A nanobody against a DUF2283 domain-containing protein

The starting design is a nanobody that lays its CDR3 against a strand of the target, with CDR1, CDR2 and part of the framework adding contacts nearby. The target is a DUF2283 domain-containing protein from Methanobacteriaceae. All structures and binding changes described here are computed, not measured.

Target sequence: MKNQFQLRKDYDLESDVLWLSIEDDYNYRESIGIGNVILDFDENCIPVAVEILDASKVLNLSKDSLKKDFNVKMDIYVDEDLIAIHAQFAFPNKKQIPVEKDFKTVNDINIPSREVGMVIGEF

Starting nanobody: QVQLVESGGGLVQVGGSLRLSCVVSGSVSSSNRMGWYRQAPGKRREMVADIDSNGSTIYAGSVKGRFTISRDNAKKTSYLQMNNVKPEDTGVYYCRLVTGKVYWGQGTQVTVSS

The two are predicted to dock like this:
Amino acid sequence: MKNQFQLRKDYDLESDVLWLSIEDDYNYRESIGIGNVILDFDENCIPVAVEILDASKVLNLSKDSLKKDFNVKMDIYVDEDLIAIHAQFAFPNKKQIPVEKDFKTVNDINIPSREVGMVIGEF
Amino acid sequence: QVQLVESGGGLVQVGGSLRLSCVVSGSVSSSNRMGWYRQAPGKRREMVADIDSNGSTIYAGSVKGRFTISRDNAKKTSYLQMNNVKPEDTGVYYCRLVTGKVYWGQGTQVTVSS
Repeated sequence: MKNQFQLRKDYDLESDVLWLSIEDDYNYRESIGIGNVILDFDENCIPVAVEILDASKVLNLSKDSLKKDFNVKMDIYVDEDLIAIHAQFAFPNKKQIPVEKDFKTVNDINIPSREVGMVIGEF
Repeated sequence: QVQLVESGGGLVQVGGSLRLSCVVSGSVSSSNRMGWYRQAPGKRREMVADIDSNGSTIYAGSVKGRFTISRDNAKKTSYLQMNNVKPEDTGVYYCRLVTGKVYWGQGTQVTVSS
């Protein structure tokens, strides 16, 4: 079943770490790393948060942009073989195409198949 | 089975120094990241420092210039050197290992007293 969650953002300009998590409370259970991207799952194996280390470099966005308001949509896909994240970043009052990033890795932690959408703002 | 064991926590006076260690047991990929996080009572666990397998480092702004992360790949160990500690550095310090899977230690308490 596909669910869509509202996210909250926390960006530390000094560390350049971007944290995106669902607004609801959750019980953390497990994570998977995809390079500089860490995806967190709750006790029901639902994706609930994303941490991005070196976020300005990974996303090719300025630190100032990450500190200010932006819209984000993350689509997370899990099947038996693959975990994938498709992320789109859009900036209010800019006339440019959203920045898109894809991250994927092997599902070697056996998370059950599902699709989850996570958003800040409107797309 | 991968396990992470922190050591070196304890009581330290304001302005003092403390060194934390995290030893990884078990088999892990040589390409990994090791990090230190901390949690104060009533607060969310926050990143303190991170180091990749090539030695590139990341620091939270609150600790930059005072804390140094390092690693010894032969001993599968990361270190957090905490200098000039402040009361706000009090909390439980957790080491983290990212390989593809993510592993956490059990935590070690650091308490900064005046």

Residues are numbered sequentially along each chain, not by an antibody convention. In the binder's CDR3, Gly100 makes a backbone hydrogen bond with target Gly33, Val102 rests on target Ser31 and Ile32, and Lys101 lies against target Ile109. Binder Arg96 packs against target Ile38 and forms a salt bridge with target Glu51, which also accepts a hydrogen bond from framework Tyr37. Arg33 of CDR1 leans on target Leu53, and Ile58 of CDR2 on target Ser15 and Asp54. Framework Arg44 sits near a like charge, target Arg8. This design is the first parent sequence, and every replacement below is made in the binder.

The Val98Asp variant is predicted to be an improved binder. In CDR3, valine only brushes target Gly33 and Ile38, and aspartate keeps these light contacts while also reaching Gly35. Elsewhere, binder Ile58 settles against target Leu53. The new carboxylate has no evident charged partner, so the contacts do little to explain the gain. Asp98 is carried into the parent sequence.

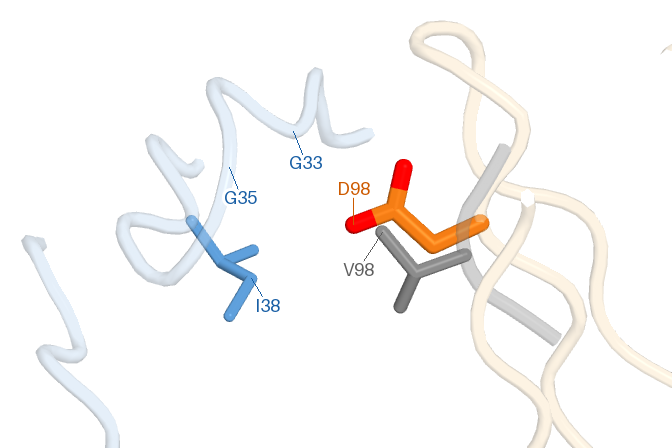
Val98Asp beside target Gly33, Gly35 and Ile38, with the old side chain gray, the new one orange and the target's residues blue. Throughout, dashed lines are the polar contacts of just the one model drawn; some don't hold up in repeat predictions, and the text doesn't count them.

Introduced together, Ile58Lys and Lys101Arg severely impair predicted binding. Lysine at 58 gains a salt bridge with target Asp54 but gives up isoleucine's packing on Ser15, Leu53 and Asp54. Arginine at 101 lies against target Ile109, as lysine did. Binder Tyr59 gains a backbone hydrogen bond with target Ser15, and binder Lys64 a salt bridge with target Glu14, yet these do not compensate. This variant alone cannot assign the loss to either replacement, and the parent sequence stands.

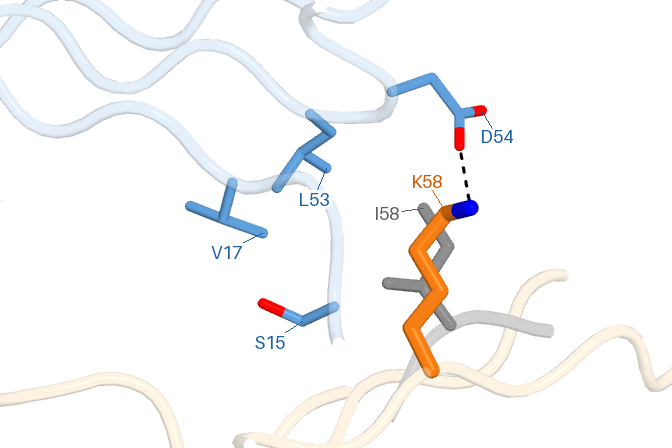
Ile58Lys with target Ser15, Val17, Leu53 and Asp54.

With Ile58Lys alone, the binder is expected to grip the target far less tightly. The salt bridges to target Asp54 and Glu14 appear again, and isoleucine's packing again disappears. Lys58 is therefore enough to cause a large loss in this parent, and it is not kept. An exposed ion pair must compete with water, and here it may be worth less than the packing it displaces.

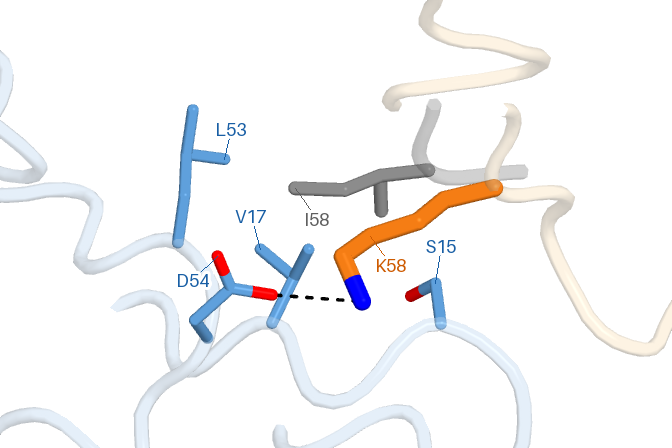
Ile58Lys as a single replacement, with target Ser15, Val17, Leu53 and Asp54.

Ser31Asp leaves computed binding about where it was. Neither serine nor aspartate at this CDR1 position makes a lasting contact with the target, which probably explains why the added charge matters so little. The binder keeps its serine.

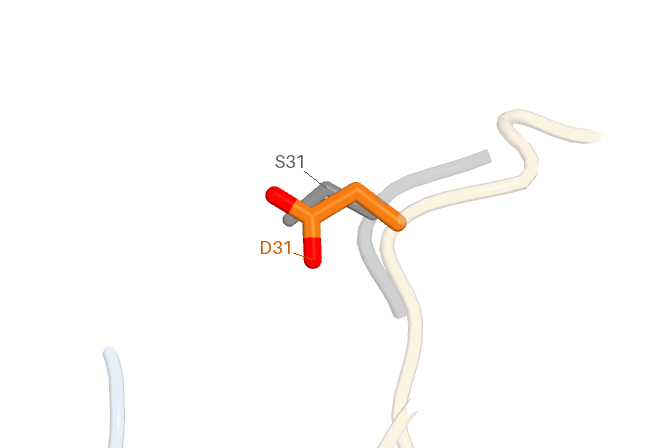
Ser31Asp in the binder, with no target residue near enough to be drawn.

The Tyr59Leu replacement is predicted to stabilize the complex. Both the aromatic ring and the smaller aliphatic side chain leave this CDR2 residue only grazing target Ser15, so the contacts offer no clear reason. Leu59 joins Asp98 in the parent sequence.

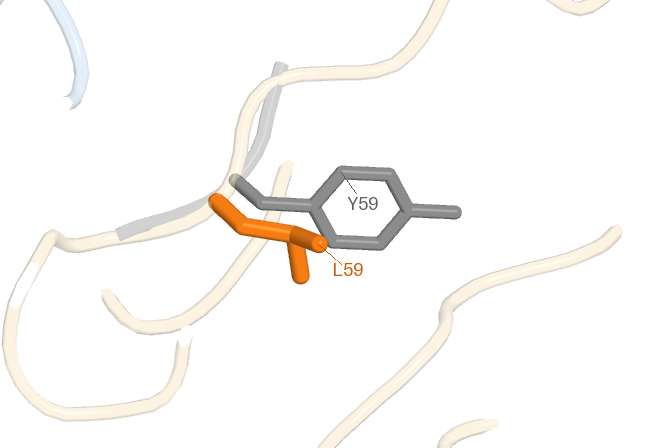
Tyr59Leu, with no target residue close enough to appear.

The variant combining Ile58Lys and Asp98Leu is modelled as an improved binder. This time Lys58 retains the packing on target Ser15 while pairing with Asp54. Leu98 lightly touches a wider patch than aspartate did, adding target Asn36 and Leu53 to Gly33, Gly35 and Ile38. The surrounding interface shifts too. Binder Arg33 forms a salt bridge with target Asp54, Arg45 packs against target Tyr28, and Leu59 makes a backbone hydrogen bond with target Ser15. Meanwhile, binder Arg96 loses its packing on target Ile38 and its bridge to Glu51, and Gly100 loses its backbone bond to target Gly33.

Both replacements enter the parent sequence, though neither can take the credit alone. Lysine was harmful alongside Tyr59 and Asp98, so its effect appears to depend on the rest of the binder.

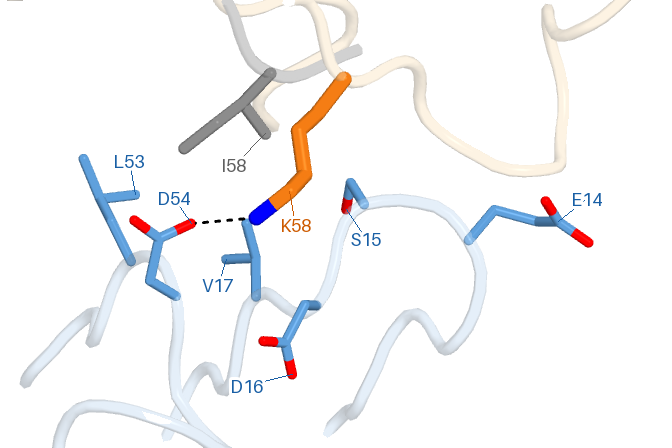
Ile58Lys among target Glu14, Ser15, Asp16, Val17, Leu53 and Asp54.

Placed in this new parent, Leu98Ser sharply weakens predicted binding. The short serine grazes only target Gly33 and Ile38. Binder Arg96 recovers its bridge to target Glu51, and Arg44 and Trp104 gain packing on target Asp10 and Tyr28, respectively. However, the bridges from binder Arg33 to target Asp54 and from binder Lys101 to target Asp108 are lost. Leucine's light contacts may help set the position of the whole binding face, and it is retained.

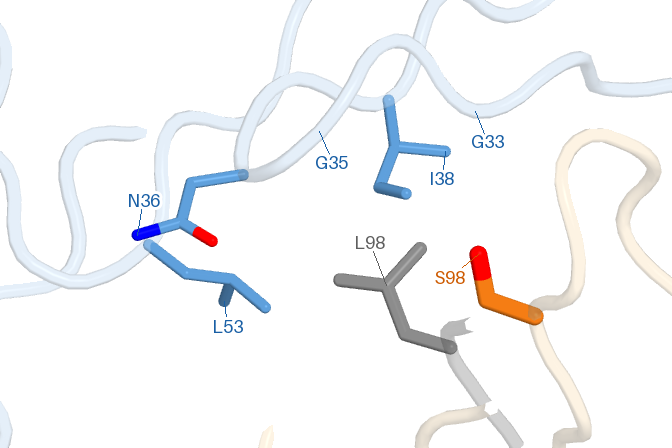
Leu98Ser with target Gly33, Gly35, Asn36, Ile38 and Leu53.

The Val102His form is expected to hold the target much less tightly. Valine lies on the target strand at Ser31, Ile32 and Gly33, whereas with histidine the complex has no reliable modelled arrangement. A rigid, polar ring may fit poorly so close to the strand, although there are no dependable contacts to confirm this. Val102 stays.

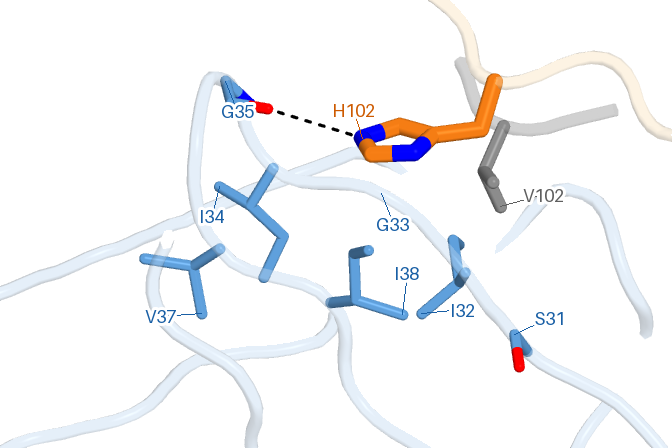
Val102His near target Ser31, Ile32, Gly33 and Ile38.

Val102Leu moves predicted binding neither clearly up nor down. Leucine preserves the packing on target Ser31, Ile32 and Gly33 and extends it to Ile38. Binder Arg33 gains a hydrogen bond to target Asn36, while binder Trp104 loses one to target Ser31. The site seems to accept a somewhat larger side chain if it is aliphatic, but without net benefit, so the parent sequence is unchanged.

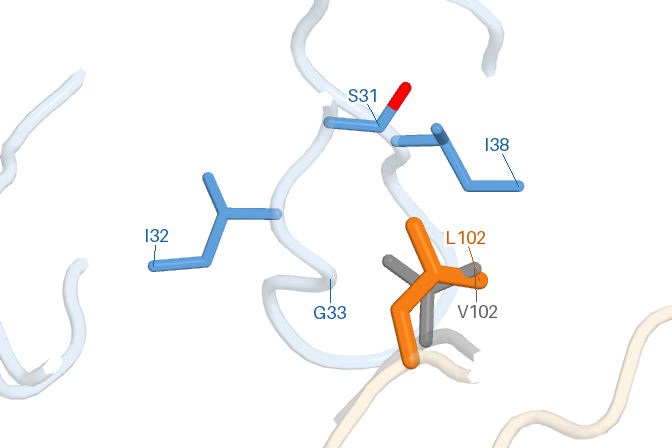
Val102Leu with target Ser31, Ile32, Gly33 and Ile38.

Leu98Gln is computed to be strongly destabilizing for binding. Glutamine trades leucine's spread of light contacts for a hydrogen bond to the backbone of target Gly35. Binder Arg96 returns to target Ile38 and Glu51, but Met47 leaves target Val17, Val102 leaves target Gly33, and Trp104 loses its bond to target Ser31. As with serine, restoring the Glu51 salt bridge does not rescue the variant. Leucine remains, apparently suiting this parent better than either polar residue, although the earlier gain with aspartate shows that polarity is not always penalized here.

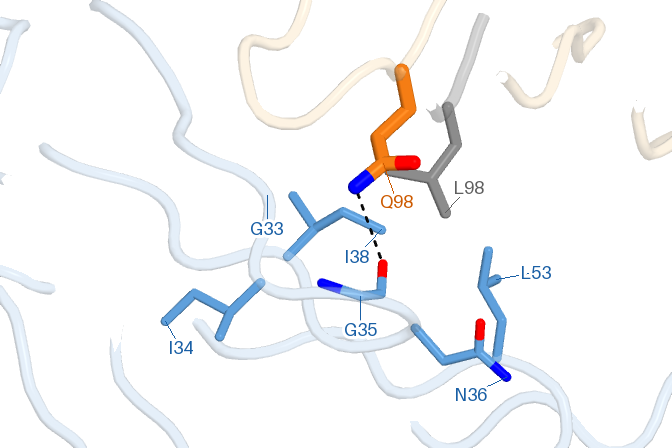
Leu98Gln with target Gly33, Gly35, Asn36, Ile38 and Leu53.

The variant carrying Leu98His and Val102Thr is predicted to be a greatly impaired binder. Two nonpolar CDR3 side chains that face the target around Gly33 become more polar at once, and no trustworthy pose emerges. Threonine is close to valine in shape, but its effect cannot be separated from that of histidine. Neither is adopted.

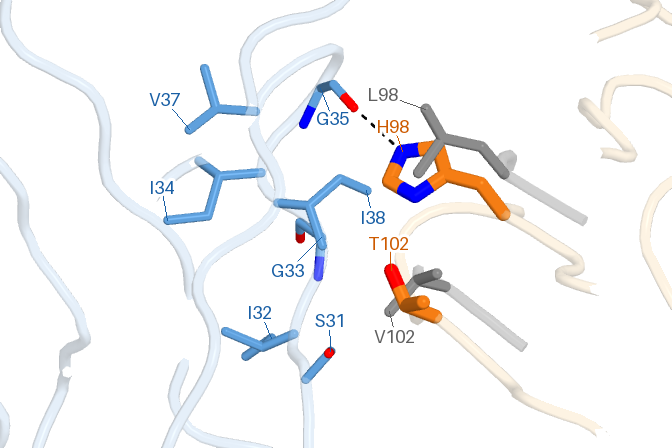
Leu98His and Val102Thr near target Ser31, Ile32, Gly33, Gly35 and Ile38.

Swapped into the parent sequence, Leu59Ile and Gly100Asn make little difference to modelled binding. Ile59 lacks leucine's backbone hydrogen bond to target Ser15 and merely brushes Glu14 and Ser15. Asn100 grazes target Gly33, just as glycine does. The pair is tolerated, which suggests that the backbone bond is dispensable, but it is not carried forward.

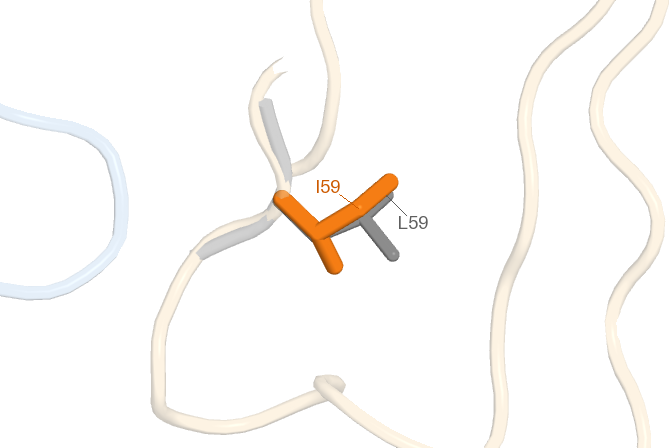
Leu59Ile, with no target residue within drawing distance.

The Arg96Tyr form has a weaker predicted grip. In the parent, this CDR3 arginine only lightly touches target Ile38 and Leu53, and tyrosine keeps just the Leu53 contact. Binder Met47 and Leu98 gain packing on target Ser15 and Asn36, respectively, while Trp104 loses its bond to target Ser31. Arginine's positive charge may suit this acidic surface even without a steady salt bridge, and it is kept.

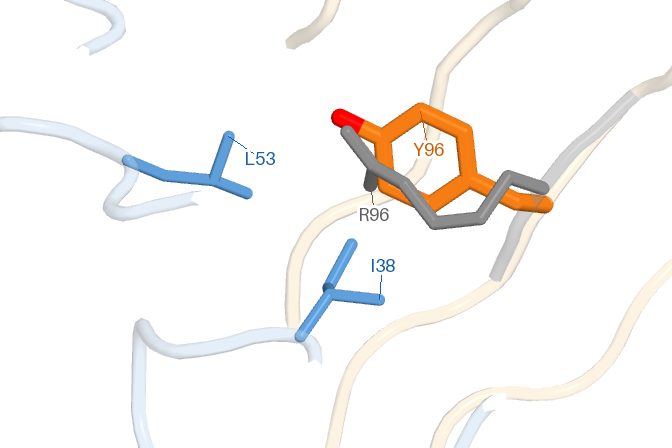
Arg96Tyr with target Ile38 and Leu53.

Together, Leu98Arg and Gly100Asn push computed binding steeply downward. The parent's light contacts around target Gly33 give way to a complex too uncertain to interpret. Since Asn100 was tolerated alongside Ile59, the long, charged Arg98 is the likelier cause, though it is not tested alone. The parent sequence is retained.

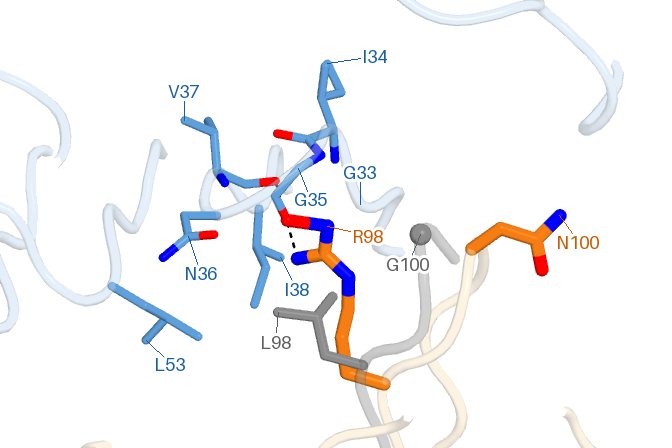
Leu98Arg and Gly100Asn near target Gly33, Gly35, Asn36, Ile38 and Leu53.

The combination of Leu59Tyr and Arg96Leu is predicted to destabilize binding greatly. Tyr59 keeps the backbone hydrogen bond to target Ser15, Leu96 grazes target Ile38 but no longer Leu53, and binder Met47 gains packing on Ser15. These modest shifts do not account for so large a loss. The variant both reverses an earlier favorable replacement and removes the charge at 96, so either or both may contribute. Neither is kept.

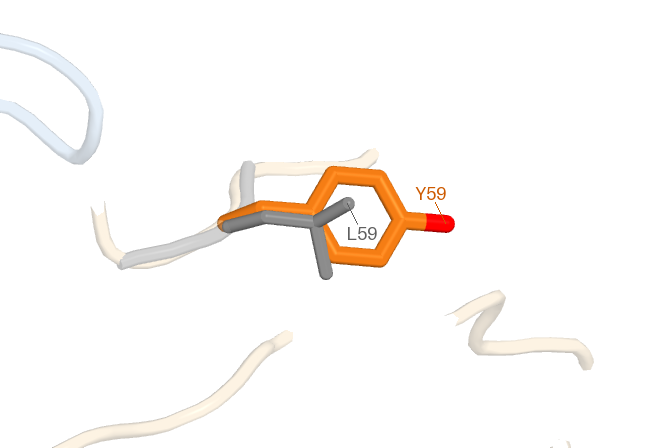
Leu59Tyr, with no target residue near enough to be shown.

The Lys58His variant is modelled as an impaired binder. Histidine still packs on target Ser15, but as a mostly neutral side chain it offers Asp54 a hydrogen bond in place of a salt bridge. Binder Leu98 and Val102 gain packing on target Ile38, while the contacts of Arg45, Val102 and Trp104 with target Tyr28, Gly33 and Ser31, respectively, are lost. In this parent the charged partner for Asp54 appears preferable, and Lys58 stays.

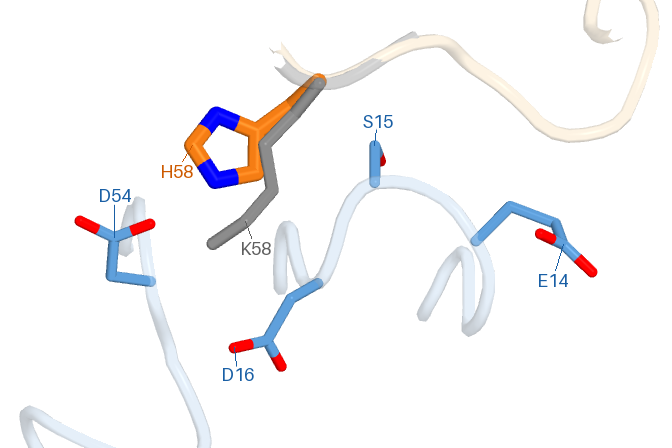
Lys58His with target Glu14, Ser15, Asp16 and Asp54.

The best design overall carries Ile58Lys, Tyr59Leu and Val98Leu, the last reached by way of aspartate. It is predicted to bind far better than the starting design, and its interface is modelled with confidence.

Final nanobody: QVQLVESGGGLVQVGGSLRLSCVVSGSVSSSNRMGWYRQAPGKRREMVADIDSNGSTKLAGSVKGRFTISRDNAKKTSYLQMNNVKPEDTGVYYCRLLTGKVYWGQGTQVTVSS

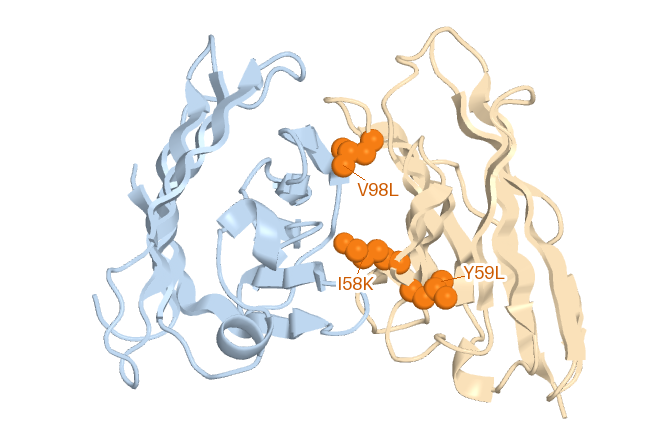
The whole final complex, with the target pale blue, the binder pale orange and the side chains that differ from the start as orange spheres.

The predictions favor a binder that meets this target's acidic residues with positive charges and its Ser31 to Gly33 strand with aliphatic side chains. Binder Arg33 and Lys58 pair with target Asp54, Arg44 with Asp10, Lys64 with Glu14, and Lys101 with Asp108. The binder's framework adds further support, with Tyr37 and Trp104 hydrogen bonding to target Glu51 and Ser31, and Arg45 and Met47 packing on target Tyr28 and Val17. Most of these binder residues were never replaced, so their individual worth is unknown.

Among the binder positions tested, the predictions favor valine or leucine at 102, leucine at 98, arginine at 96 and an aliphatic residue at 59. Lysine at 58 is favored only in the company of Leu59 and Leu98. The choices to avoid in this design are histidine at 102 or 58, serine or glutamine at 98, tyrosine at 96 and, less certainly, histidine or arginine at 98. An added salt bridge or hydrogen bond is not enough by itself, since several variants gain one, lose packing and are predicted to bind much more weakly.